# Fitting a helical minibinder to pyridoxal phosphate homeostasis protein

A surface that mixes charged side chains, exposed backbone and small nonpolar patches poses an awkward chemical problem. A binder must replace the water around the polar groups with suitable partners while lying close enough to cover the nonpolar ones. The target here, pyridoxal phosphate homeostasis protein from Actinomycetota, presented such a site.

Target sequence: MIDAKEVADRVAHVRSEISNAGGSEVSLIAVTKSFGIDALRAAAAAGCEGVGENYAQELLEKVRDGLALIDVHFIGALQSNKVRSLAGHVALWQSVDRESVVDELGRRAPGASILIQVDTTQEPSKGGVAPELLDALRMRAESAGLIVKGLMTIGPTNGSPQDCEKSFEILRRLVNEHGLSVCSMGMSADYRIAVACGSTMVRVGSGLFGDRVRVSP

The starting design was a 63-residue minibinder with two helices.

Starting sequence: MTRSELEAKLRRNQRRLRRFQREYRRSRSSRTSGGYSDDDRDDLLYSISVLQYIIEVLEEMLA

Structure prediction before any mutation:
């Protein structure tokens, strides 16, 4: 069960930390995967700019009562066969990293706003387009009628502060080089570093809701 | 959410709705309909209904 007052306090804390890192206008996206509609409502009440959902089926189950209060971003591995059912629900697609997803979004979500996910860590299990292929994927996305608002990356797993900084500086540079406005990077463990590197959008889950712990009603 | 934030969200969703409605019109036009299946048209109608609902709720909150 999600305590809305506790979420509001945690949001205020995260916003304070963002400000201390130099990022007074950074969007805070509440990652609600593995939580119910109560988390989505609590994030909206606390003034988060959006919620991030990783899984299509989970998103669809949650959205009926909460959608109008807060923008929903899709931030998980995007399956092209799920784009169709999500199209009207998703305000920003953050995890676009390959041509098949671009093409399906063009067909199913006309004029969709997207971020292209870029691989800045070269870790085998992470998604994202290689930096050298970014320009080609962006051109395909724009040709498909999509609006590329910016870029996204996931920082290194268990990385040192220096590893995180290196990854985030790559994304910040690419956002600048392509003349884009959104730089989505930074999660619960590394958002302070990401903000210091020029993040405009952070995605925080456990920092807002705690670790997933069974709390009896 | 401030009134200004609600108004911005309303405007964004109105723009999204207009894009889906335009695509739906293209899917029915004799000149362009050949690129759309019946399932594509149903998907567009579903998305339109979702966006119309979002807009109605936002308008009620701003009333």
């Amino acid at each position: 069960m999600i305590d809305a007052k506790e979420v509001a306090d945690r949001v205020a804390h995260v916003r304070s930390e963002i400000s201390n890192a130099g990022g007074s206008e950074v969007s805070l996206i509440a990652v609600t995967k593995s939580f119910g509609i109560d988390a989505l409502r609590a994030a909206a009440a606390a003034g988060c700019e959006g919620v991030g959902e990783n899984y299509a089926q989970e998103l669809l189950e949650k959205v009926r009562d909460g959608l109008a209060l807060i923008d929903v971003h899709f931030i998980g591995a995007l399956q092209s066969n799920k784009v169709r059912s999500l199209a009207g629900h998703v305000a920003l697609w953050q995890s676009v990293d390959r041509e098949s997803v671009v093409d399906e979004l063009g067909r199913r979500a006309p004029g969709a706003s997207i971020l292209i996910q870029v691989d800045t860590t070269q870790e085998p299990s992470k998604g994202g387009v290689a930096p050298e292929l970014l320009d080609a994927l962006r051109m395909r996305a724009e040709s498909a009628g999509l609006i590329v608002k910016g870029l996204m990356t996931i920082g290194p797993t268990n990385g040192s502060p220096q590893d995180c900084e290196k990854s985030f500086e790559i994304l910040r540079r690419l956002v600048n080089e392509h003349g884009l406005s959104v730089c989505s990077m930074g999660m619960s463990a590394d958002y302070r570093i990401a903000v210091a590197c020029g993040s405009t959008m952070v995605r925080v889950g456990s920092g807002l809701f705690g670790d997933r712990v069974r709390v009896s009603p | 959410m401030t009134r200004s934030e609600l108004e911005a969200k309303l405007r964004r969703n109105q723009r999204r709705l207009r894009r889906f409605q335009r695509e739906y019109r293209r899917s029915r036009s004799s000149r362009t309909s050949g690129g759309y299946s019946d399932d594509d048209r149903d998907d567009l109608l579903y998305s339109i209904s979702v966006l119309q609902y979002i807009i109605e709720v936002l308008e009620e909150m701003l009333a």

All structures and binding effects described here were computed, and none was measured. Each mutant was made from the best design so far and compared with it.

1. S47E and I54L, both in the binder's second helix, were predicted to be damaging. One added a negative charge and the other moved a branch in a nonpolar side chain. Neither this mutant nor the starting design could be placed reliably on the target, so no contact explained the loss.

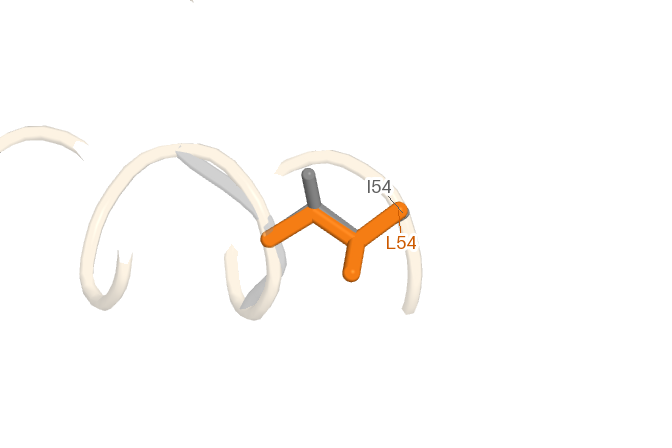
I54L, with the old binder laid onto the new pose, the old side chain gray and the new one orange; target residues, blue in close-ups, are too distant to appear. The close-ups each come from a single predicted structure, whose polar contacts are dashed; some don't hold up in repeat predictions, and the text doesn't count them.

2. M1L and E23S were predicted to be tolerated, without a gain, and were not kept. The binder's first residue stayed nonpolar, while its first helix traded an acid for a small hydroxyl. How it met the target remained uncertain.

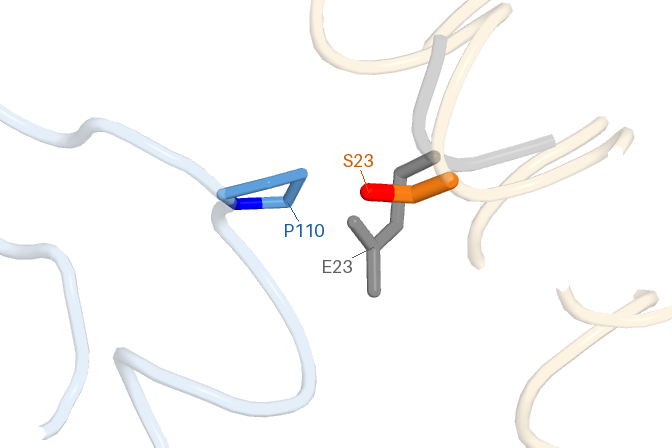
E23S beside target Pro110.

3. K9R in the first helix and V50T in the second left predicted binding about the same. Arginine preserved the positive charge, and threonine kept valine's branched shape while adding polarity. No dependable binding position emerged, and the pair was dropped.

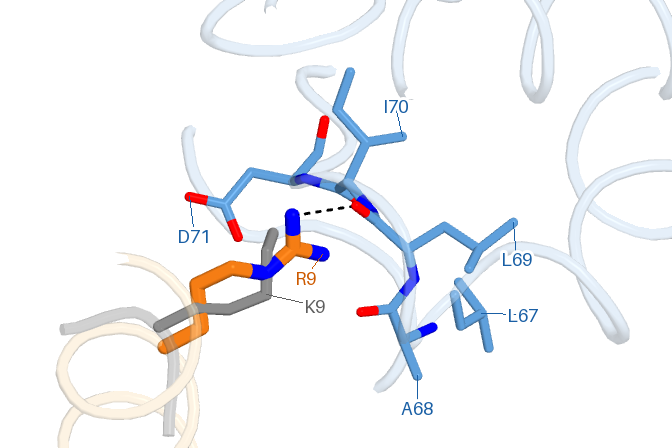
K9R with target residues Leu67 through Asp71.

4. S47R was expected to reduce affinity. A long, positive side chain replaced a small one on the second helix. Both charges had now appeared here in poorer mutants, which might reflect a preference for serine, although no trustworthy contacts were available to show it.

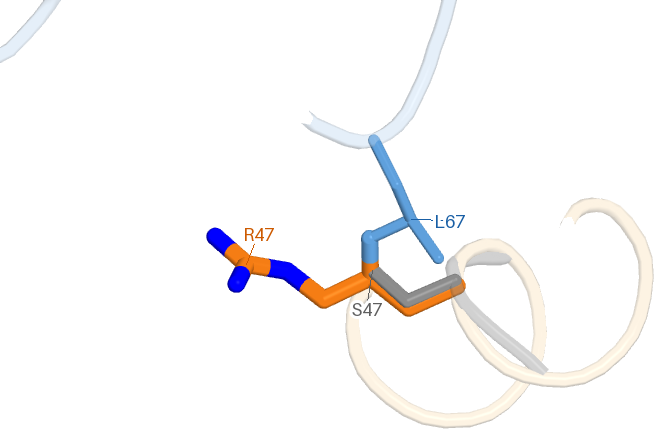
S47R near target Leu67, with the old binder laid onto the new pose.

5. F20L was predicted to diminish binding. This first-helix position stayed hydrophobic but lost its flat aromatic ring. With the interface unresolved, the result only suggested that hydrophobicity alone was insufficient.

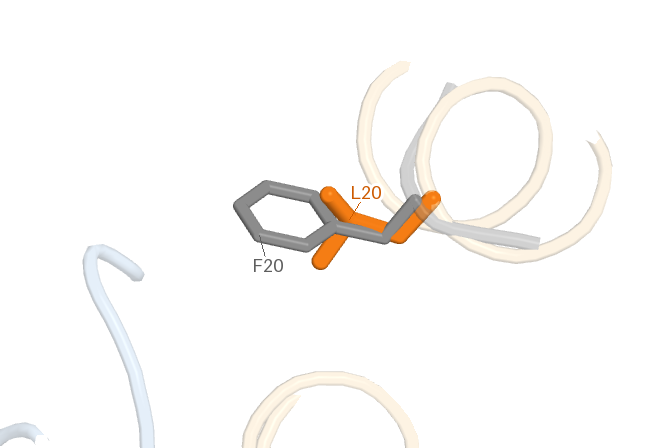
F20L, with the old binder overlaid on the new pose and no target residue in range.

6. R19H and V57G together were predicted to be damaging. The first helix exchanged a long cation for a mostly neutral ring, and the second lost a side chain altogether. The modelled complex was too uncertain to attribute the loss to either edit.

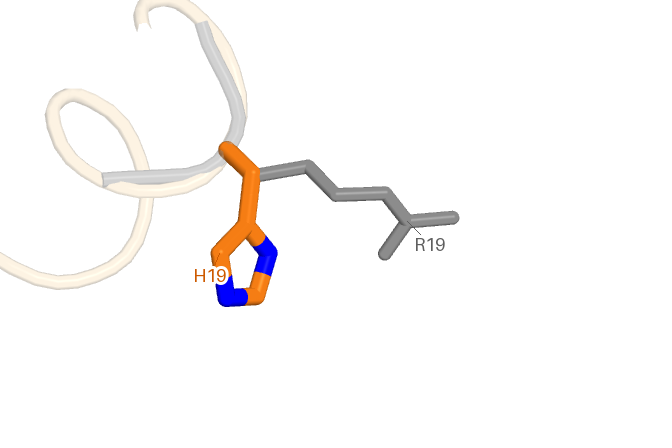
R19H, with the old binder laid onto the new pose and no target residue nearby.

7. V50I was expected to leave affinity essentially unchanged. It lengthened a branched side chain on the second helix by one carbon, which did not settle the binder's placement. The starting design remained the best design so far.

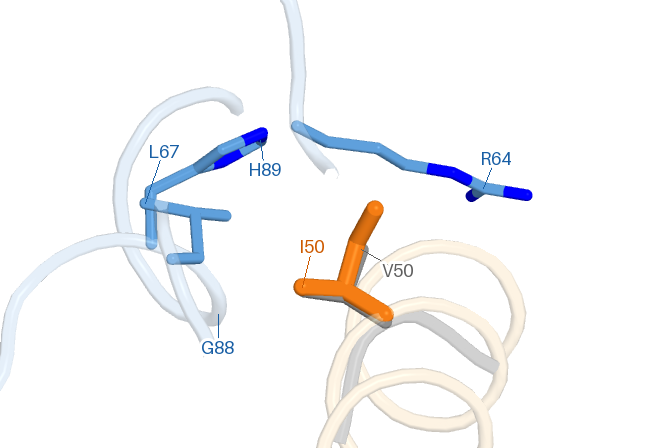
V50I among target Arg64, Leu67, Gly88 and His89.

8. R16S, in the first helix, was predicted to diminish binding. Serine lacks arginine's reach, charge and multiple hydrogen-bond donors. Any of these could have mattered, but neither structure was certain enough to say which.

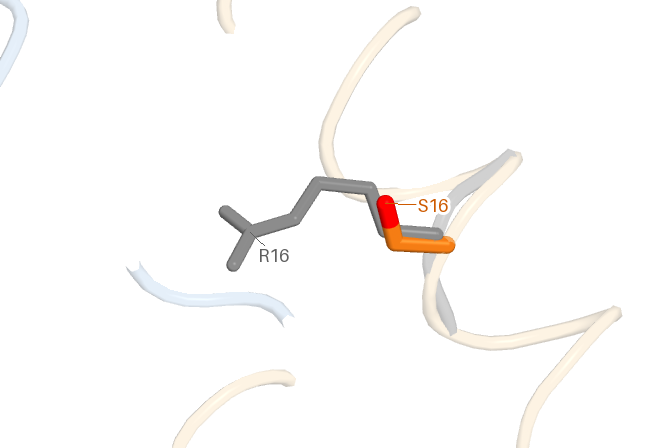
R16S, with the old binder superposed on the new pose and no target residue close enough to draw.

9. For L44A, the prediction was reduced affinity. Alanine suits a helix but offers much less nonpolar surface than leucine, so the second helix may have lost useful packing. No reliable contact supported that inference.

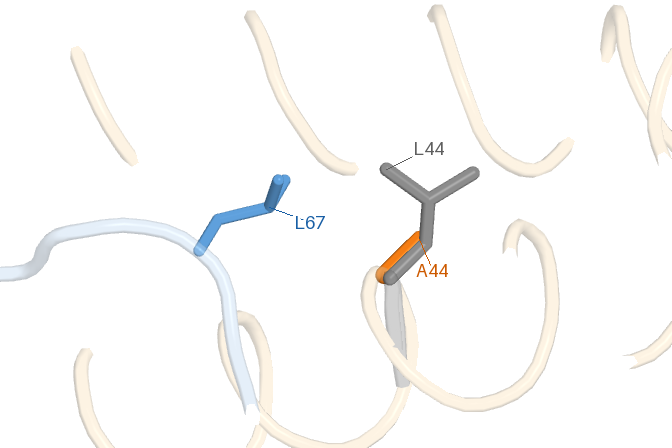
L44A near target Leu67, with the old binder laid onto the new pose.

10. F20V was predicted to be damaging. The binder again had no clear position on the target. Since valine and leucine had both fallen short, phenylalanine's size or shape seemed to matter.

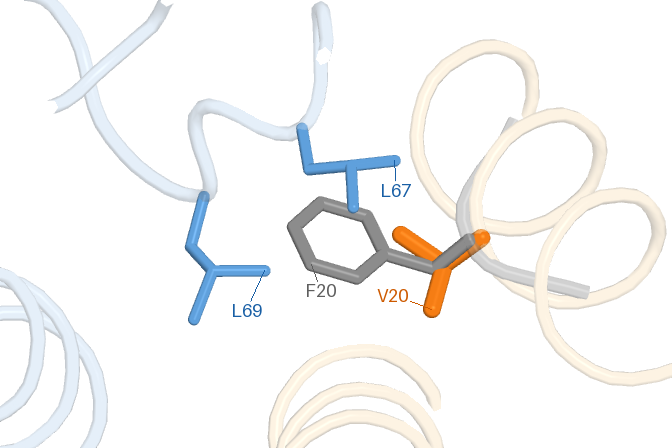
F20V with target Leu67 and Leu69, the old binder overlaid on the new pose.

11. R16A was expected to reduce affinity. Alanine favors helices more than serine does, so the shared loss pointed toward the missing arginine side chain more than a weakened helix. The contacts themselves stayed unresolved.

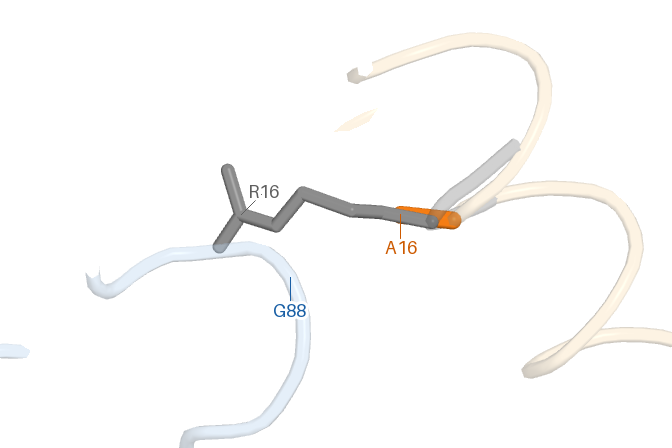
R16A near target Gly88, with the old binder superposed on the new pose.

12. Combining R16N with L51P was predicted to diminish binding. The binder lost Arg16 again and gained a proline, which cannot donate a backbone hydrogen bond, within its second helix. Either could have hurt, and the uncertain structure did not separate them.

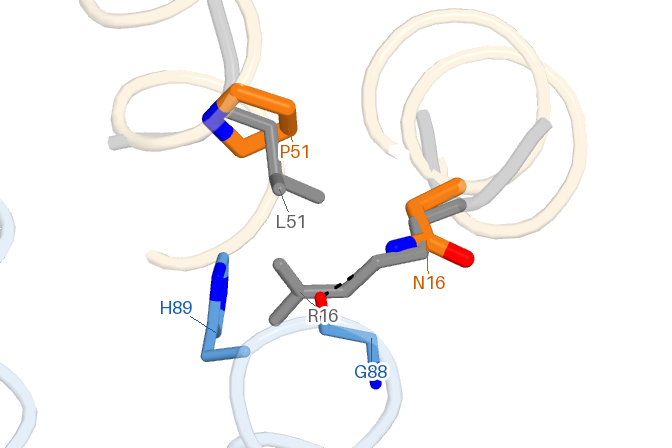
R16N and L51P with target Gly88 and His89, the old binder laid onto the new pose.

13. F20W with M61D was predicted to be damaging. The ring on the first helix grew, and a nonpolar residue near the end of the second became an acid. Without a credible interface or separate edits, tryptophan could not be judged on its own.

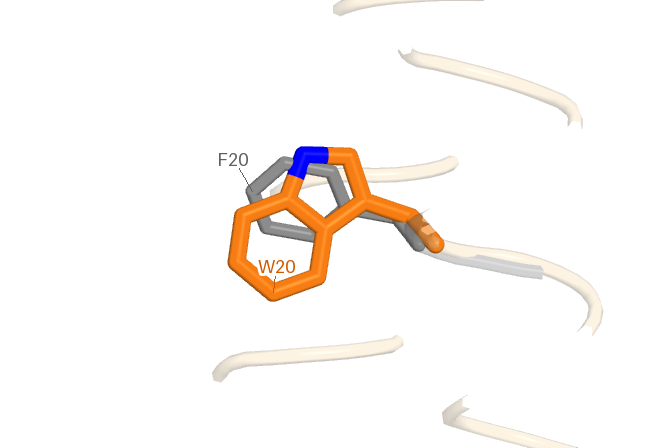
F20W, with the old binder overlaid on the new pose and no target residue in range.

14. Y46Q and V50Y were predicted to be tolerated but brought no advantage. In effect, they moved a tyrosine one turn along the second helix. The binder's placement stayed doubtful, and neither edit was carried forward.

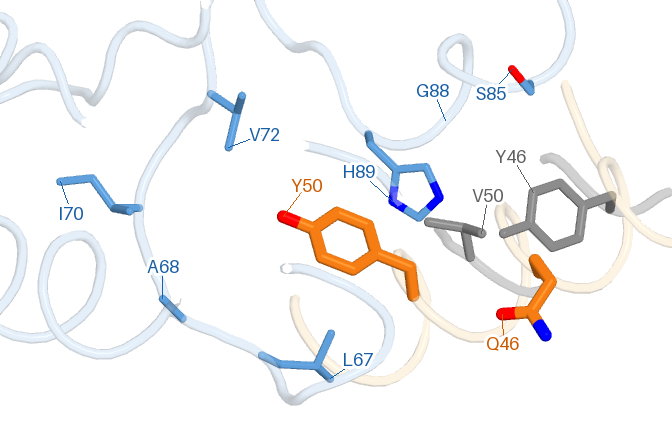
Y46Q and V50Y with target residues including Leu67, Ala68, Gly88 and His89.

15. V57G alone was predicted to boost binding greatly, and this mutant became the best design so far. The binder now had a well-defined position, with Gly57 on its second helix just grazing target Ala68. Glycine usually costs helix stability, so a plausible inference was that removing valine let the helix approach the target more closely. The same edit had accompanied R19H in mutant 6, which suggested that histidine had cancelled its benefit there.

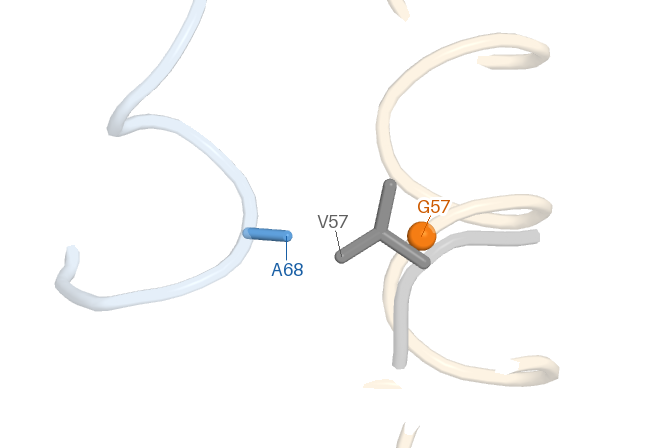
V57G beside target Ala68.

16. S47V and Y53M, added to the Gly57 design, were expected to reduce affinity sharply. Beforehand, binder Ser47 had lightly touched target Arg84, Ala87 and Gly88, while binder Tyr53 had rested against target Arg64 and hydrogen-bonded to Asp65. Afterward, the binder could no longer be placed reliably. Valine may have crowded a close approach, and methionine could not replace tyrosine's ring and hydroxyl. Their separate effects were unknown, and both edits were discarded.

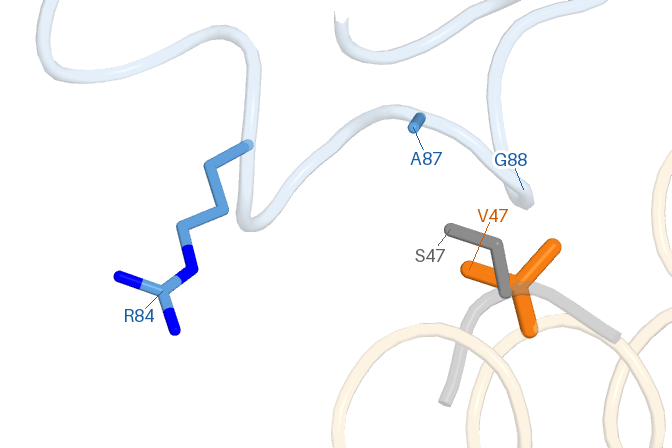
S47V with target Arg84, Ala87 and Gly88.

17. R19N and V50I, also made on the Gly57 design, were predicted to be highly advantageous, and both were kept. Binder Arg19 had lain against target Pro110 and Gly111, whereas the shorter Asn19 touched only Pro110. Binder Ile50 covered target Gly88 and His89, as valine had. Isoleucine may have filled that space better, and asparagine may have fitted the target loop more comfortably. Simple loss of charge was an incomplete explanation, given the earlier result with histidine. V50I had been neutral before Gly57 was present but was not tested alone here, so neither edit could take sole credit.

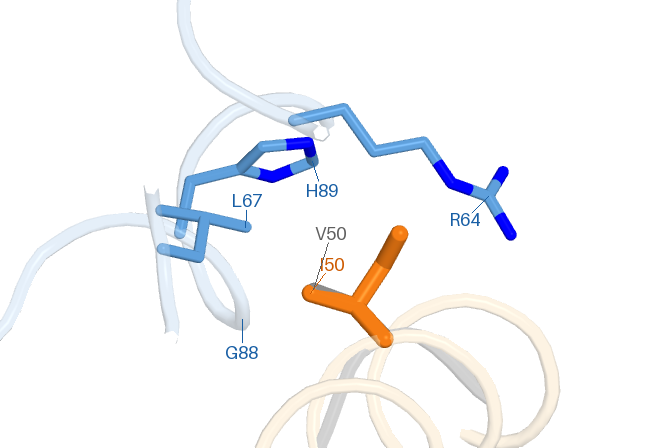
V50I surrounded by target Arg64, Leu67, Gly88 and His89.

18. M61A was predicted to be tolerated, with no real gain, and was not kept. Binder Met61 had nestled against target Ala68 and Leu69, while alanine only brushed Leu69. Elsewhere, binder Lys9 lost its hydrogen bond to the backbone of target Leu67 and its contact with Ala68, and binder Ile50 lost its packing against target Gly88. In exchange, binder Asn19 hydrogen-bonded to the backbone of target Pro110, and binder Tyr46 to target His89 and the backbone of Arg64. These gains and losses may have roughly balanced.

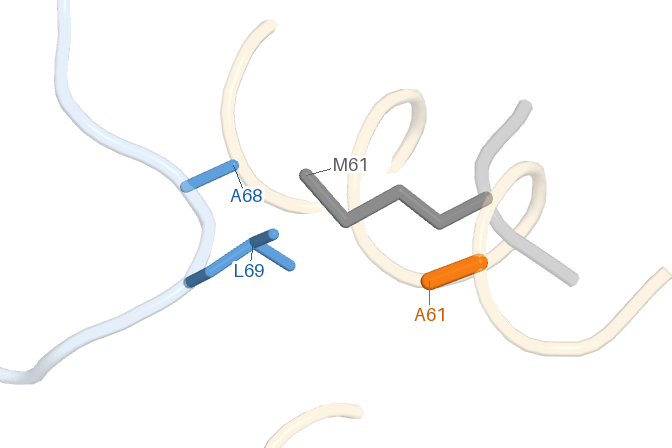
M61A beside target Ala68 and Leu69.

The best design overall was mutant 17, carrying R19N, V50I and V57G. It had a confidently modelled interface and was predicted to bind far better than the starting design.

Final sequence: MTRSELEAKLRRNQRRLRNFQREYRRSRSSRTSGGYSDDDRDDLLYSISILQYIIEGLEEMLA

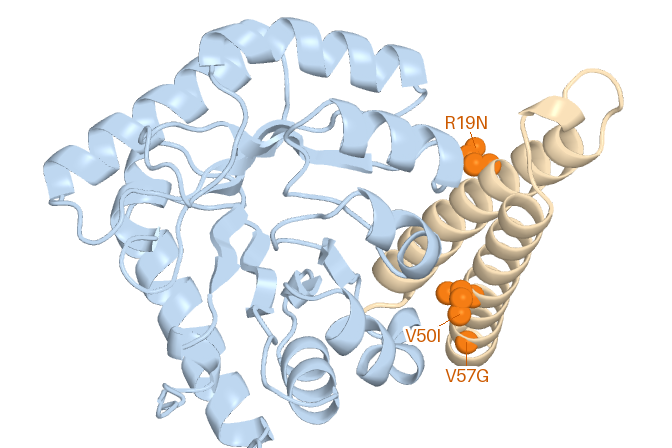
The final complex, with the target pale blue, the binder pale orange and the changes from R19N, V50I and V57G marked by orange spheres.

The predictions favored a binder that matched the target's charges locally. Binder Lys9 and Arg12 formed salt bridges with target Asp71. Binder Asp40 and Asp43 both paired with target Arg84 and Arg108, and Asp40 also reached Arg107. Exposed target backbone took hydrogen bonds too: Leu67 from binder Lys9, Gly88 and Val90 from binder Arg16, and Gly88 from binder Ser47. The roles of Arg12 and the two binder aspartates rested on the model alone, since they were never edited.

Rings and nonpolar side chains supplied much of the packing. Binder Phe20 lay against target Ala87, Ala109 and Pro110, binder Tyr46 against target His89, and binder Tyr53 against target Arg64, with a hydrogen bond to Asp65. Binder Ile54, Leu58 and Met61 covered the target stretch from Leu67 to Leu69, although alanine was tolerated at position 61.

In the binder, the predictions most clearly favored glycine over valine at 57, phenylalanine at 20 and arginine at 16, along with Asn19 and Ile50 as a pair. They argued against smaller aliphatic residues at 20, short side chains at 16, alanine at 44 and arginine at 47. On the weaker evidence of paired edits, they also favored keeping Ser47 and Tyr53, and avoiding histidine at 19 and proline at 51.